Researcher: The target is the Photorhabdus lipoprotein VirG (YscW): MTRKGLMLLCLLIVGCVSNVTDNGTSRLIEGDVTMLVPLSKTANVELSLLAVVEGKVLTVGKMRYRLDMLPLTFSMRLGSLQFSHEDLFLRTRLHWDGERAIQAKSQQWIVAGKKVIVQLSPLPCYPECL

The starting design is an 81-residue minibinder: PSLRERLRRLRERIEEHIENFRLAQEYLRRRLREVEEEEQQQQNPAEVERRRRTILAHMEPATRIFIINVSRDIYEFLAEQ

In silico complex, binder last:
């Protein structure tokens, strides 16, 4: 191995990095979470942004809000690589603070460029799911 | 953790796998409908068939992922006993 060969290898690695074109834009997904029945106690609303890649469901974004009432206004910022997934799916779940049982949920496809409206559907056991 | 709690956690994990499997199936069916609409417009038949084959090829991995995840969770539950 010569010093010139090692220098050439290092230059190739640097060259590949410098050729990355960054579109430089993150995408913002905004919306509201609602439910037809009021909350009786403090809850957590978890939003998961999902993609299906080669049959596998991947979480590409996740947020949690702790709150006492709805509606919730939310925003989720995605990097340009994550936004390349055309078919994004938003999964929203509500559980009481300090409890893990899901009390209400909703899921829907995301329409690019539009504000998202989420209406949570209480489970049949609401508000006492176990 | 008690056995009741361990069973509850296992149930929750299996329910998550079921929901993800249903999501993957819904996605693939939606993509197949899109291909069927393109076929009605008589676009490039070779490209339409290639896209159909790609979508169908992902249905078996979706099933395999579900079976593996459920089997692993059940095995780990039994091994922790």
């Amino acid at each position: 191995m010569t010093r010139k060969g090692l220098m050439l290898l290092c230059l190739l690695i640097v060259g590949c990095v410098s050729n990355v074109t960054d579109n430089g834009t993150s995408r913002l997904i905004e919306g509201d979470v609602t439910m037809l029945v009021p909350l009786s106690k403090t809850a957590n609303v978890e939003l998961s942004l999902l993609a299906v890649v080669e049959g596998k469901v991947l979480t590409v974004g996740k947020m949690r809000y702790r709150l006492d009432m709805l509606p919730l206004t939310f925003s989720m910022r995605l990097g340009s690589l994550q936004f390349s997934h055309e078919d994004l799916f938003l999964r929203t779940r509500l559980h009481w603070d300090g409890e893990r049982a899901i009390q209400a949920k909703s899921q829907q496809w995301i329409v690019a460029g539009k504000k998202v409206i989420v209406q949570l559907s209480p489970l049949p056991c609401y508000p006492e799911c176990l | 953790p008690s056995l009741r709690e361990r069973l509850r956690r296992l149930r929750e994990r299996i329910e998550e796998h079921i929901e993800n499997f249903r999501l993957a199936q819904e996605y693939l069916r939606r993509r197949l409908r899109e291909v069927e609409e393109e076929e009605q417009q008589q676009q490039n038949p070779a490209e339409v068939e290639r896209r159909r084959r790609t979508i169908l090829a992902h249905m078996e991995p979706a099933t395999r992922i579900f079976i593996i995840n459920v089997s692993r969770d059940i095995y780990e539950f039994l091994a922790e006993q």

How does it sit?

Modeller: All structures and outcomes here are computed predictions, without experimental confirmation. The binder's first helix lies across the target's strands. Binder Glu12, Glu16 and Glu19 pair with a basic patch of target Arg91, Arg93, Arg100 and Lys105, while binder Leu23 and Tyr27 cover a largely hydrophobic surface. The second helix rests against target Glu54, Gly55 and Lys56.

Researcher: The first candidate changes glutamate 19 to glutamine and asparagine 20 to isoleucine. What happens?

Modeller: Glu19 forms salt bridges with target Arg93 and Lys105, and Asn20 touches target Val57 and hydrogen-bonds to Arg91. The candidate scores far below the start. Gln19 only grazes target Arg91, and Ile20 keeps just the Val57 contact, so the lost polar pairings are the likely cause.

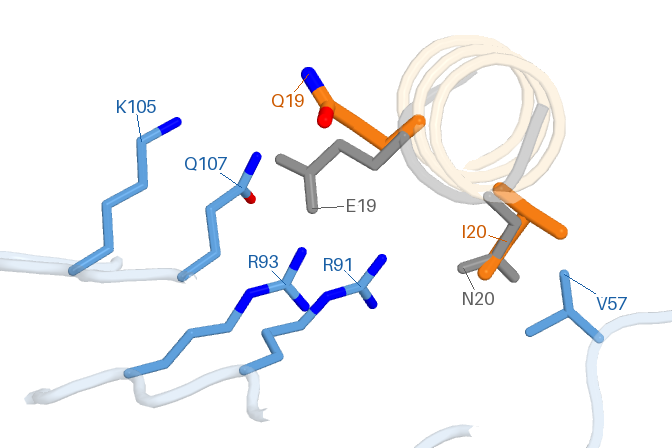
Glutamate 19 to glutamine and asparagine 20 to isoleucine, with old side chains gray, new ones orange, and target Val57, Arg91, Arg93 and Lys105 blue. Throughout, dashed lines are the polar contacts of just the one model drawn; the text counts only contacts that most of the models share.

Researcher: What about glutamate 12 to leucine with asparagine 20 to phenylalanine?

Modeller: Glu12 pairs with target Arg100, and Asn20 sits by target Val57 and Arg91. The modelled interaction gets much weaker, with no reliable placement for the binder. A bulky ring may fit poorly where a small polar group meets arginine.

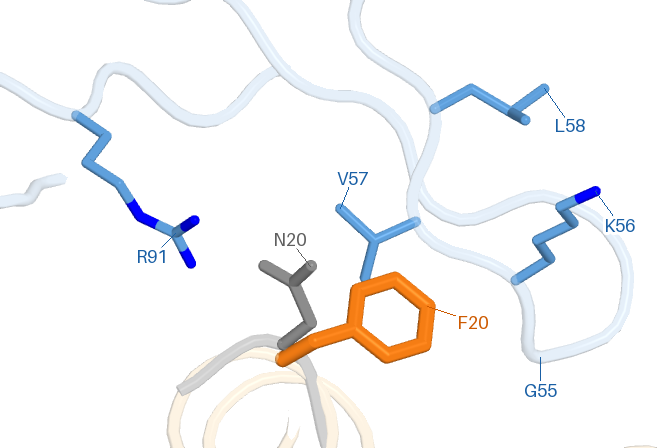
Asparagine 20 to phenylalanine, overlaid on the earlier pose near target Val57 and Arg91.

Researcher: And arginine 11 to tyrosine with glutamate 19 to isoleucine?

Modeller: Arg11 hydrogen-bonds to the backbone of target Leu130, and Glu19 bridges target Arg93 and Lys105. This candidate underperforms badly in silico. Its pose is uncertain, but isoleucine cannot form salt bridges, which plausibly contributes.

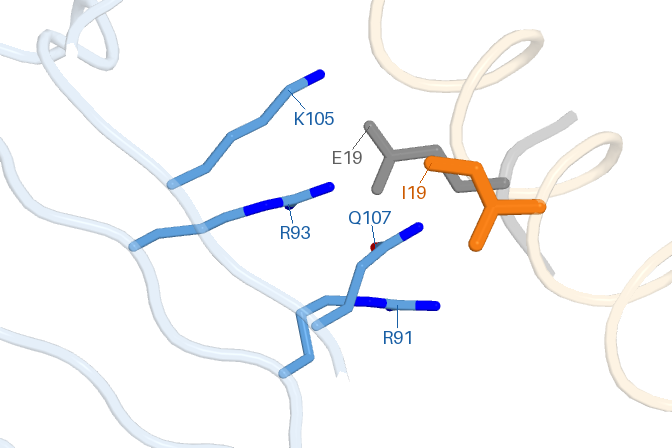
Glutamate 19 to isoleucine, beside target Arg91, Arg93 and Lys105.

Researcher: How do asparagine 20 to aspartate and arginine 31 to lysine fare?

Modeller: Asn20 has its hydrogen bond to target Arg91, while Arg31 only brushes target Asp87. The pair outperforms the start in silico and becomes the running best. Asp20 stays against target Val57 and forms a salt bridge with Arg91, Lys31 forms one with target Asp87, and binder Tyr27 reaches target Phe89. Aspartate adds complementary charge without adding bulk, though either new bridge could explain the gain.

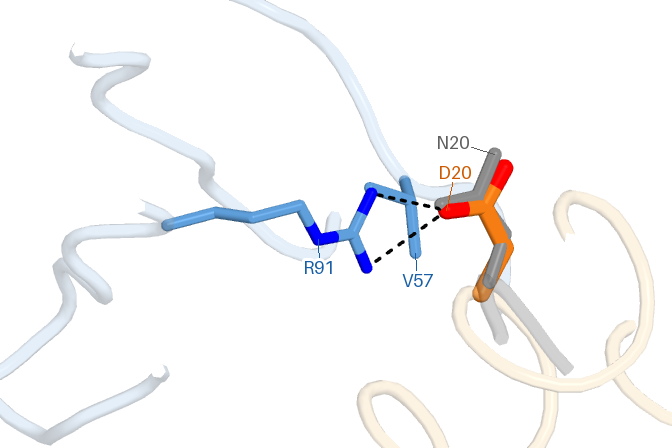
Asparagine 20 to aspartate, with target Val57 and Arg91.

Researcher: From there, what do glutamate 19 to glutamine and leucine 23 to isoleucine do?

Modeller: Glu19 now pairs with target Arg91, Arg93 and Lys105, and Leu23 nestles against target Leu50, Val57 and Phe89. The changes are predicted to be deleterious. Gln19 trades the bridges for a hydrogen bond to target Gln107, and Ile23 loses target Leu50. New contacts from binder Glu26 to target Trp109 and binder Tyr27 to target Glu86 apparently cannot compensate.

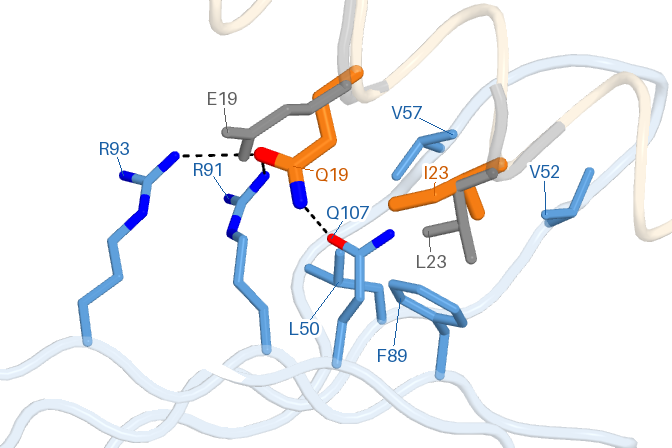
Leucine 23 to isoleucine and glutamate 19 to glutamine, among target Leu50, Phe89, Arg93 and Gln107.

Researcher: What of glutamate 12 to leucine with proline 61 to asparagine?

Modeller: Glu12 bridges to target Arg100, and Pro61, in the second helix, scarcely meets target Glu54. This scores above the running best and replaces it. Leu12 has no lasting contact, but Asn61 hydrogen-bonds to the backbone of target Glu54, which proline cannot do. Binder Ala24 also meets target Val52, and binder Tyr27 gains a hydrogen bond to target Asp87. The Arg100 bridge looks dispensable, which points to Phe20 in the earlier candidate containing Leu12.

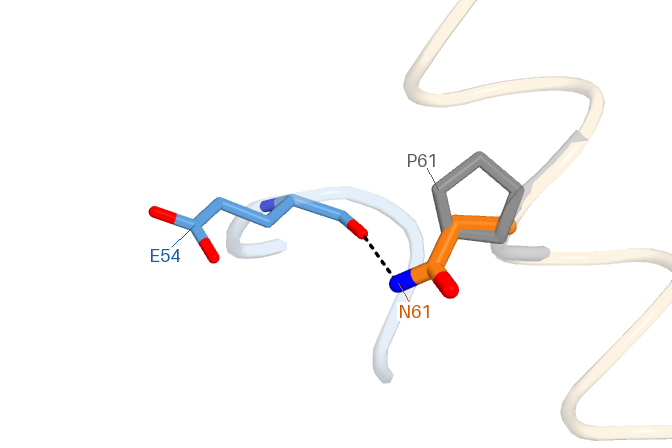
Proline 61 to asparagine, next to target Glu54.

Researcher: With Leu12, Asp20, Lys31 and Asn61 carried forward, what about arginine 13 to aspartate and tyrosine 27 to phenylalanine?

Modeller: Arg13 has no stable partner. Tyr27 lies against target Val52, Asp87 and Phe89, hydrogen-bonding to Asp87. The pair is predicted to be neutral and is not kept. Asp13 bridges to target Arg100, and Phe27 keeps the packing and adds target Trp109. Losing the hydrogen bond and binder Ala24's contact may offset those gains.

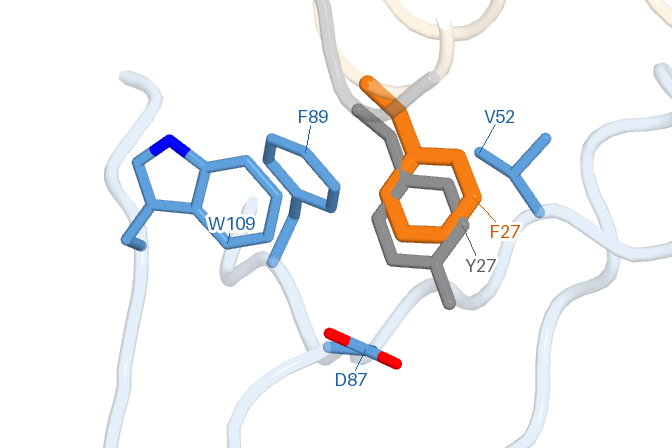
Tyrosine 27 to phenylalanine, amid target Val52, Asp87, Phe89 and Trp109.

Researcher: And arginine 22 to asparagine with serine 71 to threonine?

Modeller: Neither original residue steadily touches the target. The candidate scores about level with the running best, which stays. The replacements make no steady contact either, probably explaining the indifference.

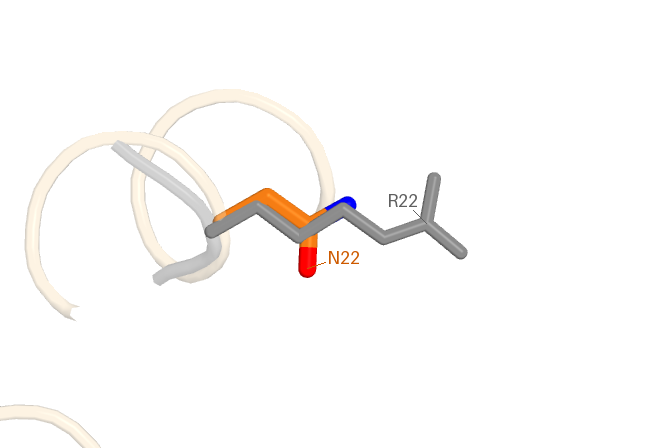
Arginine 22 to asparagine, with no target residue close enough to draw.

Researcher: What follows from arginine 9 to tryptophan and aspartate 20 to tryptophan?

Modeller: Arg9 has no regular contact, whereas Asp20 engages target Val57 and Arg91. By the model, this candidate is far less likely to bind, and no dependable pose emerges. Trp20 removes the charge and probably crowds the site.

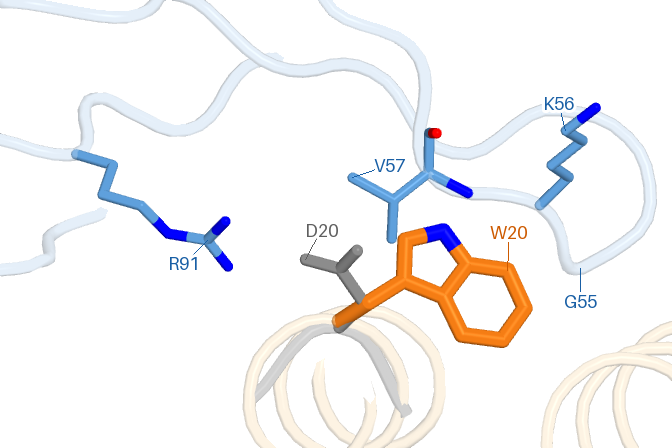
Aspartate 20 to tryptophan, superimposed on the earlier pose by target Val57 and Arg91.

Researcher: How about tyrosine 27 to phenylalanine with glutamate 36 to alanine?

Modeller: Tyr27 contacts target Val52, Asp87 and Phe89, while Glu36 has no steady target partner. The modelled interaction is essentially unchanged, so the running best stands. Phe27 retains that packing, Ala36 stays unengaged, and binder Ala24 again loses target Val52. Both Phe27 candidates suggest that the hydroxyl is optional.

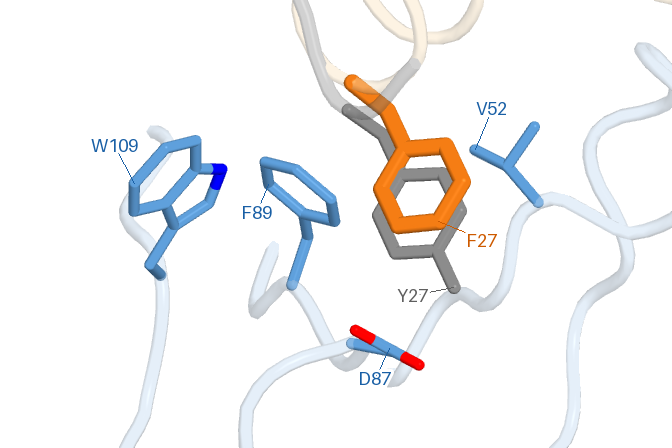
Tyrosine 27 to phenylalanine, with target Val52, Asp87, Phe89 and Trp109.

Researcher: And aspartate 20 to isoleucine with tyrosine 27 to arginine?

Modeller: Asp20 pairs with target Arg91, and Tyr27 covers target Val52 and Phe89. The result falls far below the running best, without a trustworthy pose. Putting a hydrocarbon beside a charge and a charge on a hydrophobic surface may spoil both sites.

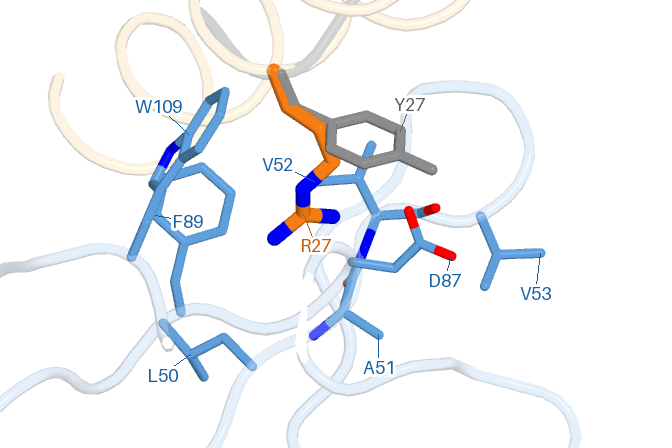
Tyrosine 27 to arginine, overlaid on the earlier pose near target Val52, Asp87 and Phe89.

Researcher: What about aspartate 20 to glutamine and arginine 30 to phenylalanine?

Modeller: Asp20 bridges to target Arg91. Arg30 leans on target Trp109 and hydrogen-bonds to the backbone of Glu86. The pair is predicted to be strongly deleterious. The new contacts are uncertain, but glutamine lacks the charge and phenylalanine cannot donate that hydrogen bond, so either could contribute.

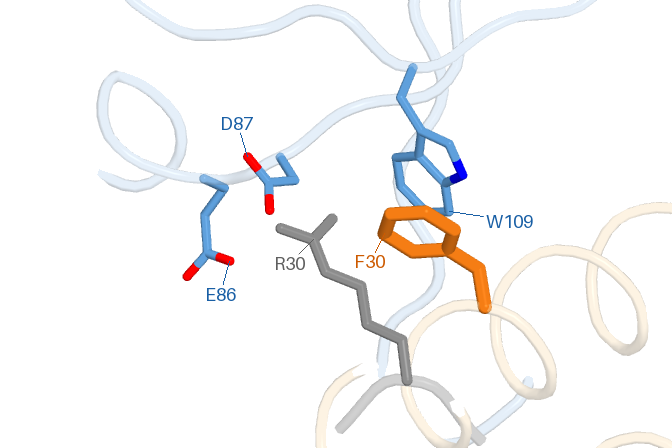
Arginine 30 to phenylalanine, beside target Glu86, Asp87 and Trp109.

Researcher: How do alanine 24 to aspartate and asparagine 61 to aspartate compare?

Modeller: Ala24 touches target Val52, and Asn61 bonds to the backbone of target Glu54. The modelled interaction weakens sharply, leaving the placement unresolved. Asp24 would probably bury a charge against valine, while Asp61 loses the amide donor and may repel the glutamate.

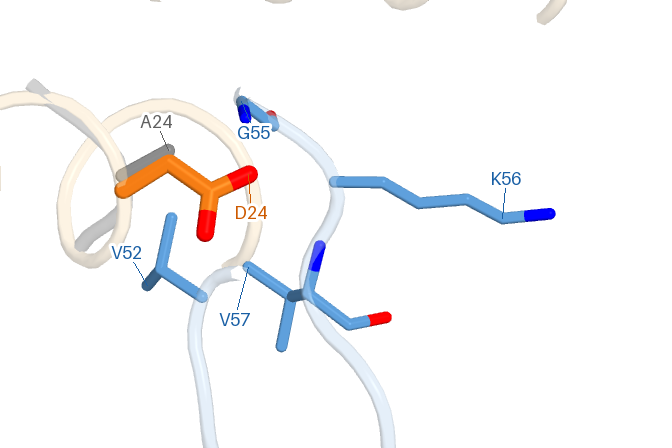
Alanine 24 to aspartate, laid onto the earlier pose by target Val52 and Val57.

Researcher: And tyrosine 27 to arginine with alanine 62 to phenylalanine?

Modeller: Tyr27 rests on target Val52, Asp87 and Phe89, and Ala62 on target Gly55. This candidate greatly underperforms in silico and has no convincing pose. Losing the aromatic ring may matter, and Phe62 could push the second helix away from the target's loop.

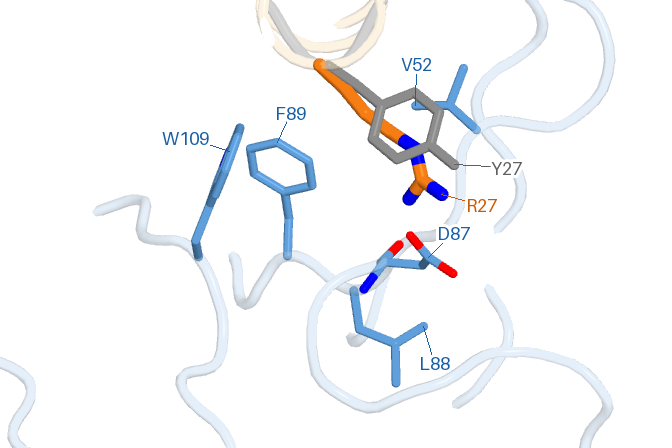
Tyrosine 27 to arginine, superimposed on the earlier pose among target Val52, Phe89 and Trp109.

Researcher: What do glutamate 16 to methionine and aspartate 20 to glutamate do?

Modeller: Glu16 bridges target Arg91 and Arg93, sharing Arg91 with Asp20. The candidate scores far below the running best. Met16 makes no stable contact, and Glu20 touches target Val57 without the salt bridge. Binder Glu19 also loses its bridges to target Arg93 and Lys105. The acids seem to act as a network in which length matters as well as charge.

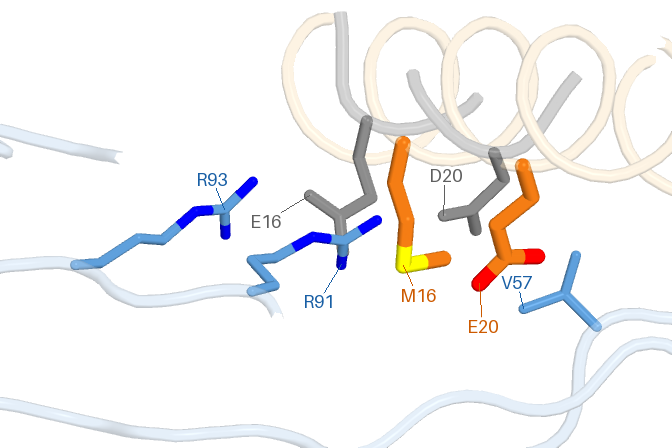
Aspartate 20 to glutamate and glutamate 16 to methionine, with target Val57, Arg91 and Arg93.

Researcher: What about glutamate 16 to isoleucine with arginine 30 to asparagine?

Modeller: Glu16 holds target Arg91 and Arg93, and Arg30 contacts target Glu86 and Trp109. Binding becomes much less likely, by the model, and the pose is unsettled. Isoleucine cannot replace the acid, and asparagine may be too short to reach Arg30's partners.

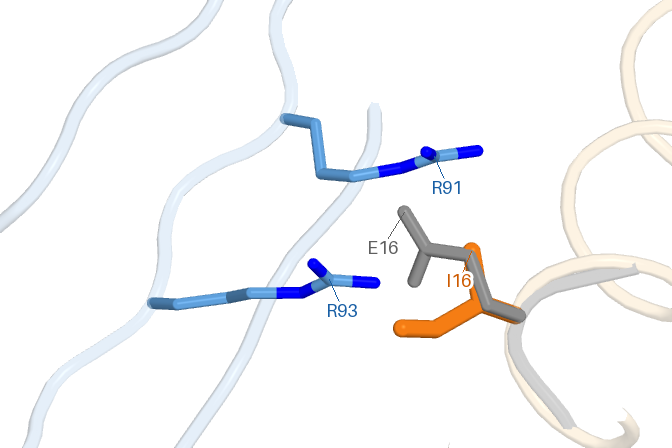
Glutamate 16 to isoleucine, overlaid on the earlier pose beside target Arg91 and Arg93.

Researcher: And arginine 11 to valine with aspartate 20 to tyrosine?

Modeller: Arg11 now only skims target Leu130, while Asp20 sits against target Val57 and Arg91. The predicted effect is severely deleterious. The binder adopts a different pose in which neither new residue has a steady contact. As with the other rings at position 20, bulk and missing charge are plausible causes.

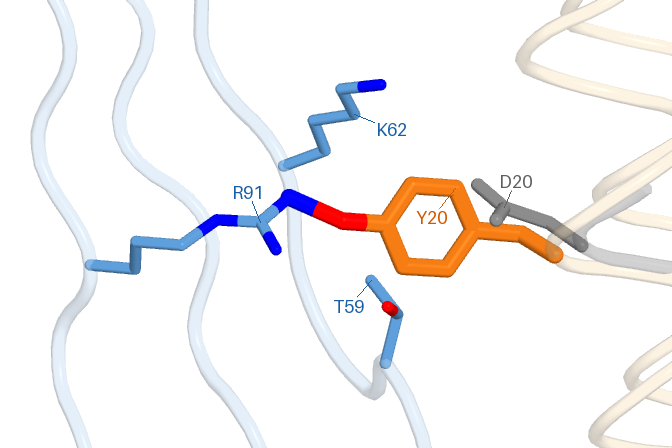
Aspartate 20 to tyrosine, with the old binder laid onto the new pose near target Thr59, Lys62 and Arg91.

Researcher: How do leucine 23 to tryptophan and glutamate 26 to aspartate fare?

Modeller: Leu23 fits against target Leu50, Phe89 and Gln107, and Glu26 lightly touches target Phe89 and Trp109. The pair underperforms in silico. Trp23 adds target Gln108 and Trp109 but loses Leu50, Asp26 has no lasting contact, and binder Arg30 loses its bond to target Glu86. Ile23 also loses Leu50, so leucine's shape may suit this spot, although neither change appears alone.

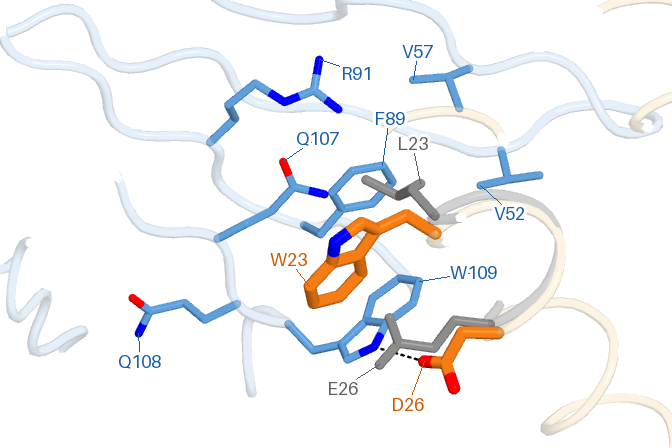
Leucine 23 to tryptophan and glutamate 26 to aspartate, near target Phe89, Gln107, Gln108 and Trp109.

Researcher: Which design is best overall?

Modeller: The one combining glutamate 12 to leucine, asparagine 20 to aspartate, arginine 31 to lysine and proline 61 to asparagine. It scores far above the start, with a confidently predicted interface. Its sequence is: PSLRERLRRLRLRIEEHIEDFRLAQEYLRRKLREVEEEEQQQQNPAEVERRRRTILAHMENATRIFIINVSRDIYEFLAEQ

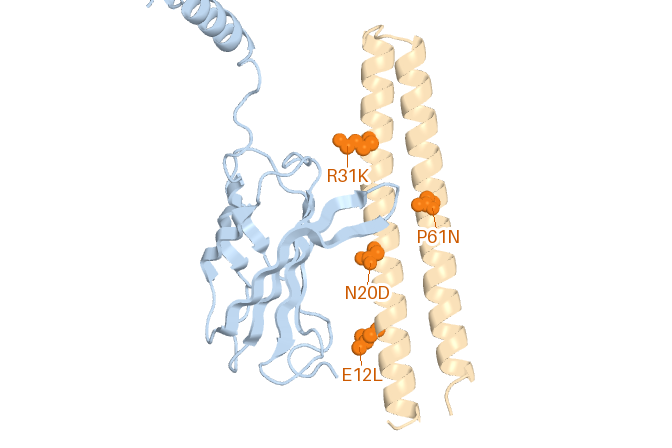
The whole final complex, with the target pale blue, the binder pale orange and side chains that differ from the start as orange spheres.

Researcher: What does this target want from a binder?

Modeller: The predictions favor binder acids Glu16, Glu19 and Asp20 facing the patch of target Arg91, Arg93 and Lys105, with a short side chain at position 20. Alongside, they favor nonpolar packing: binder Leu23 on target Leu50 and Phe89, a small Ala24 by target Val52, and tyrosine or phenylalanine at 27. At the edges, the preferred design has binder Arg30 and Asn61 donating hydrogen bonds to the backbones of target Glu86 and Glu54, and binder Lys31 pairing with target Asp87. Binder positions 12, 13, 22, 36 and 71 appear tolerant.

Because the changes come in pairs, individual preferences remain inferences. The predictions argue against neutralizing the central acids, enlarging position 20, reshaping Leu23, placing charge at 24 or 27, and possibly adding acid at 61 or bulk at 62.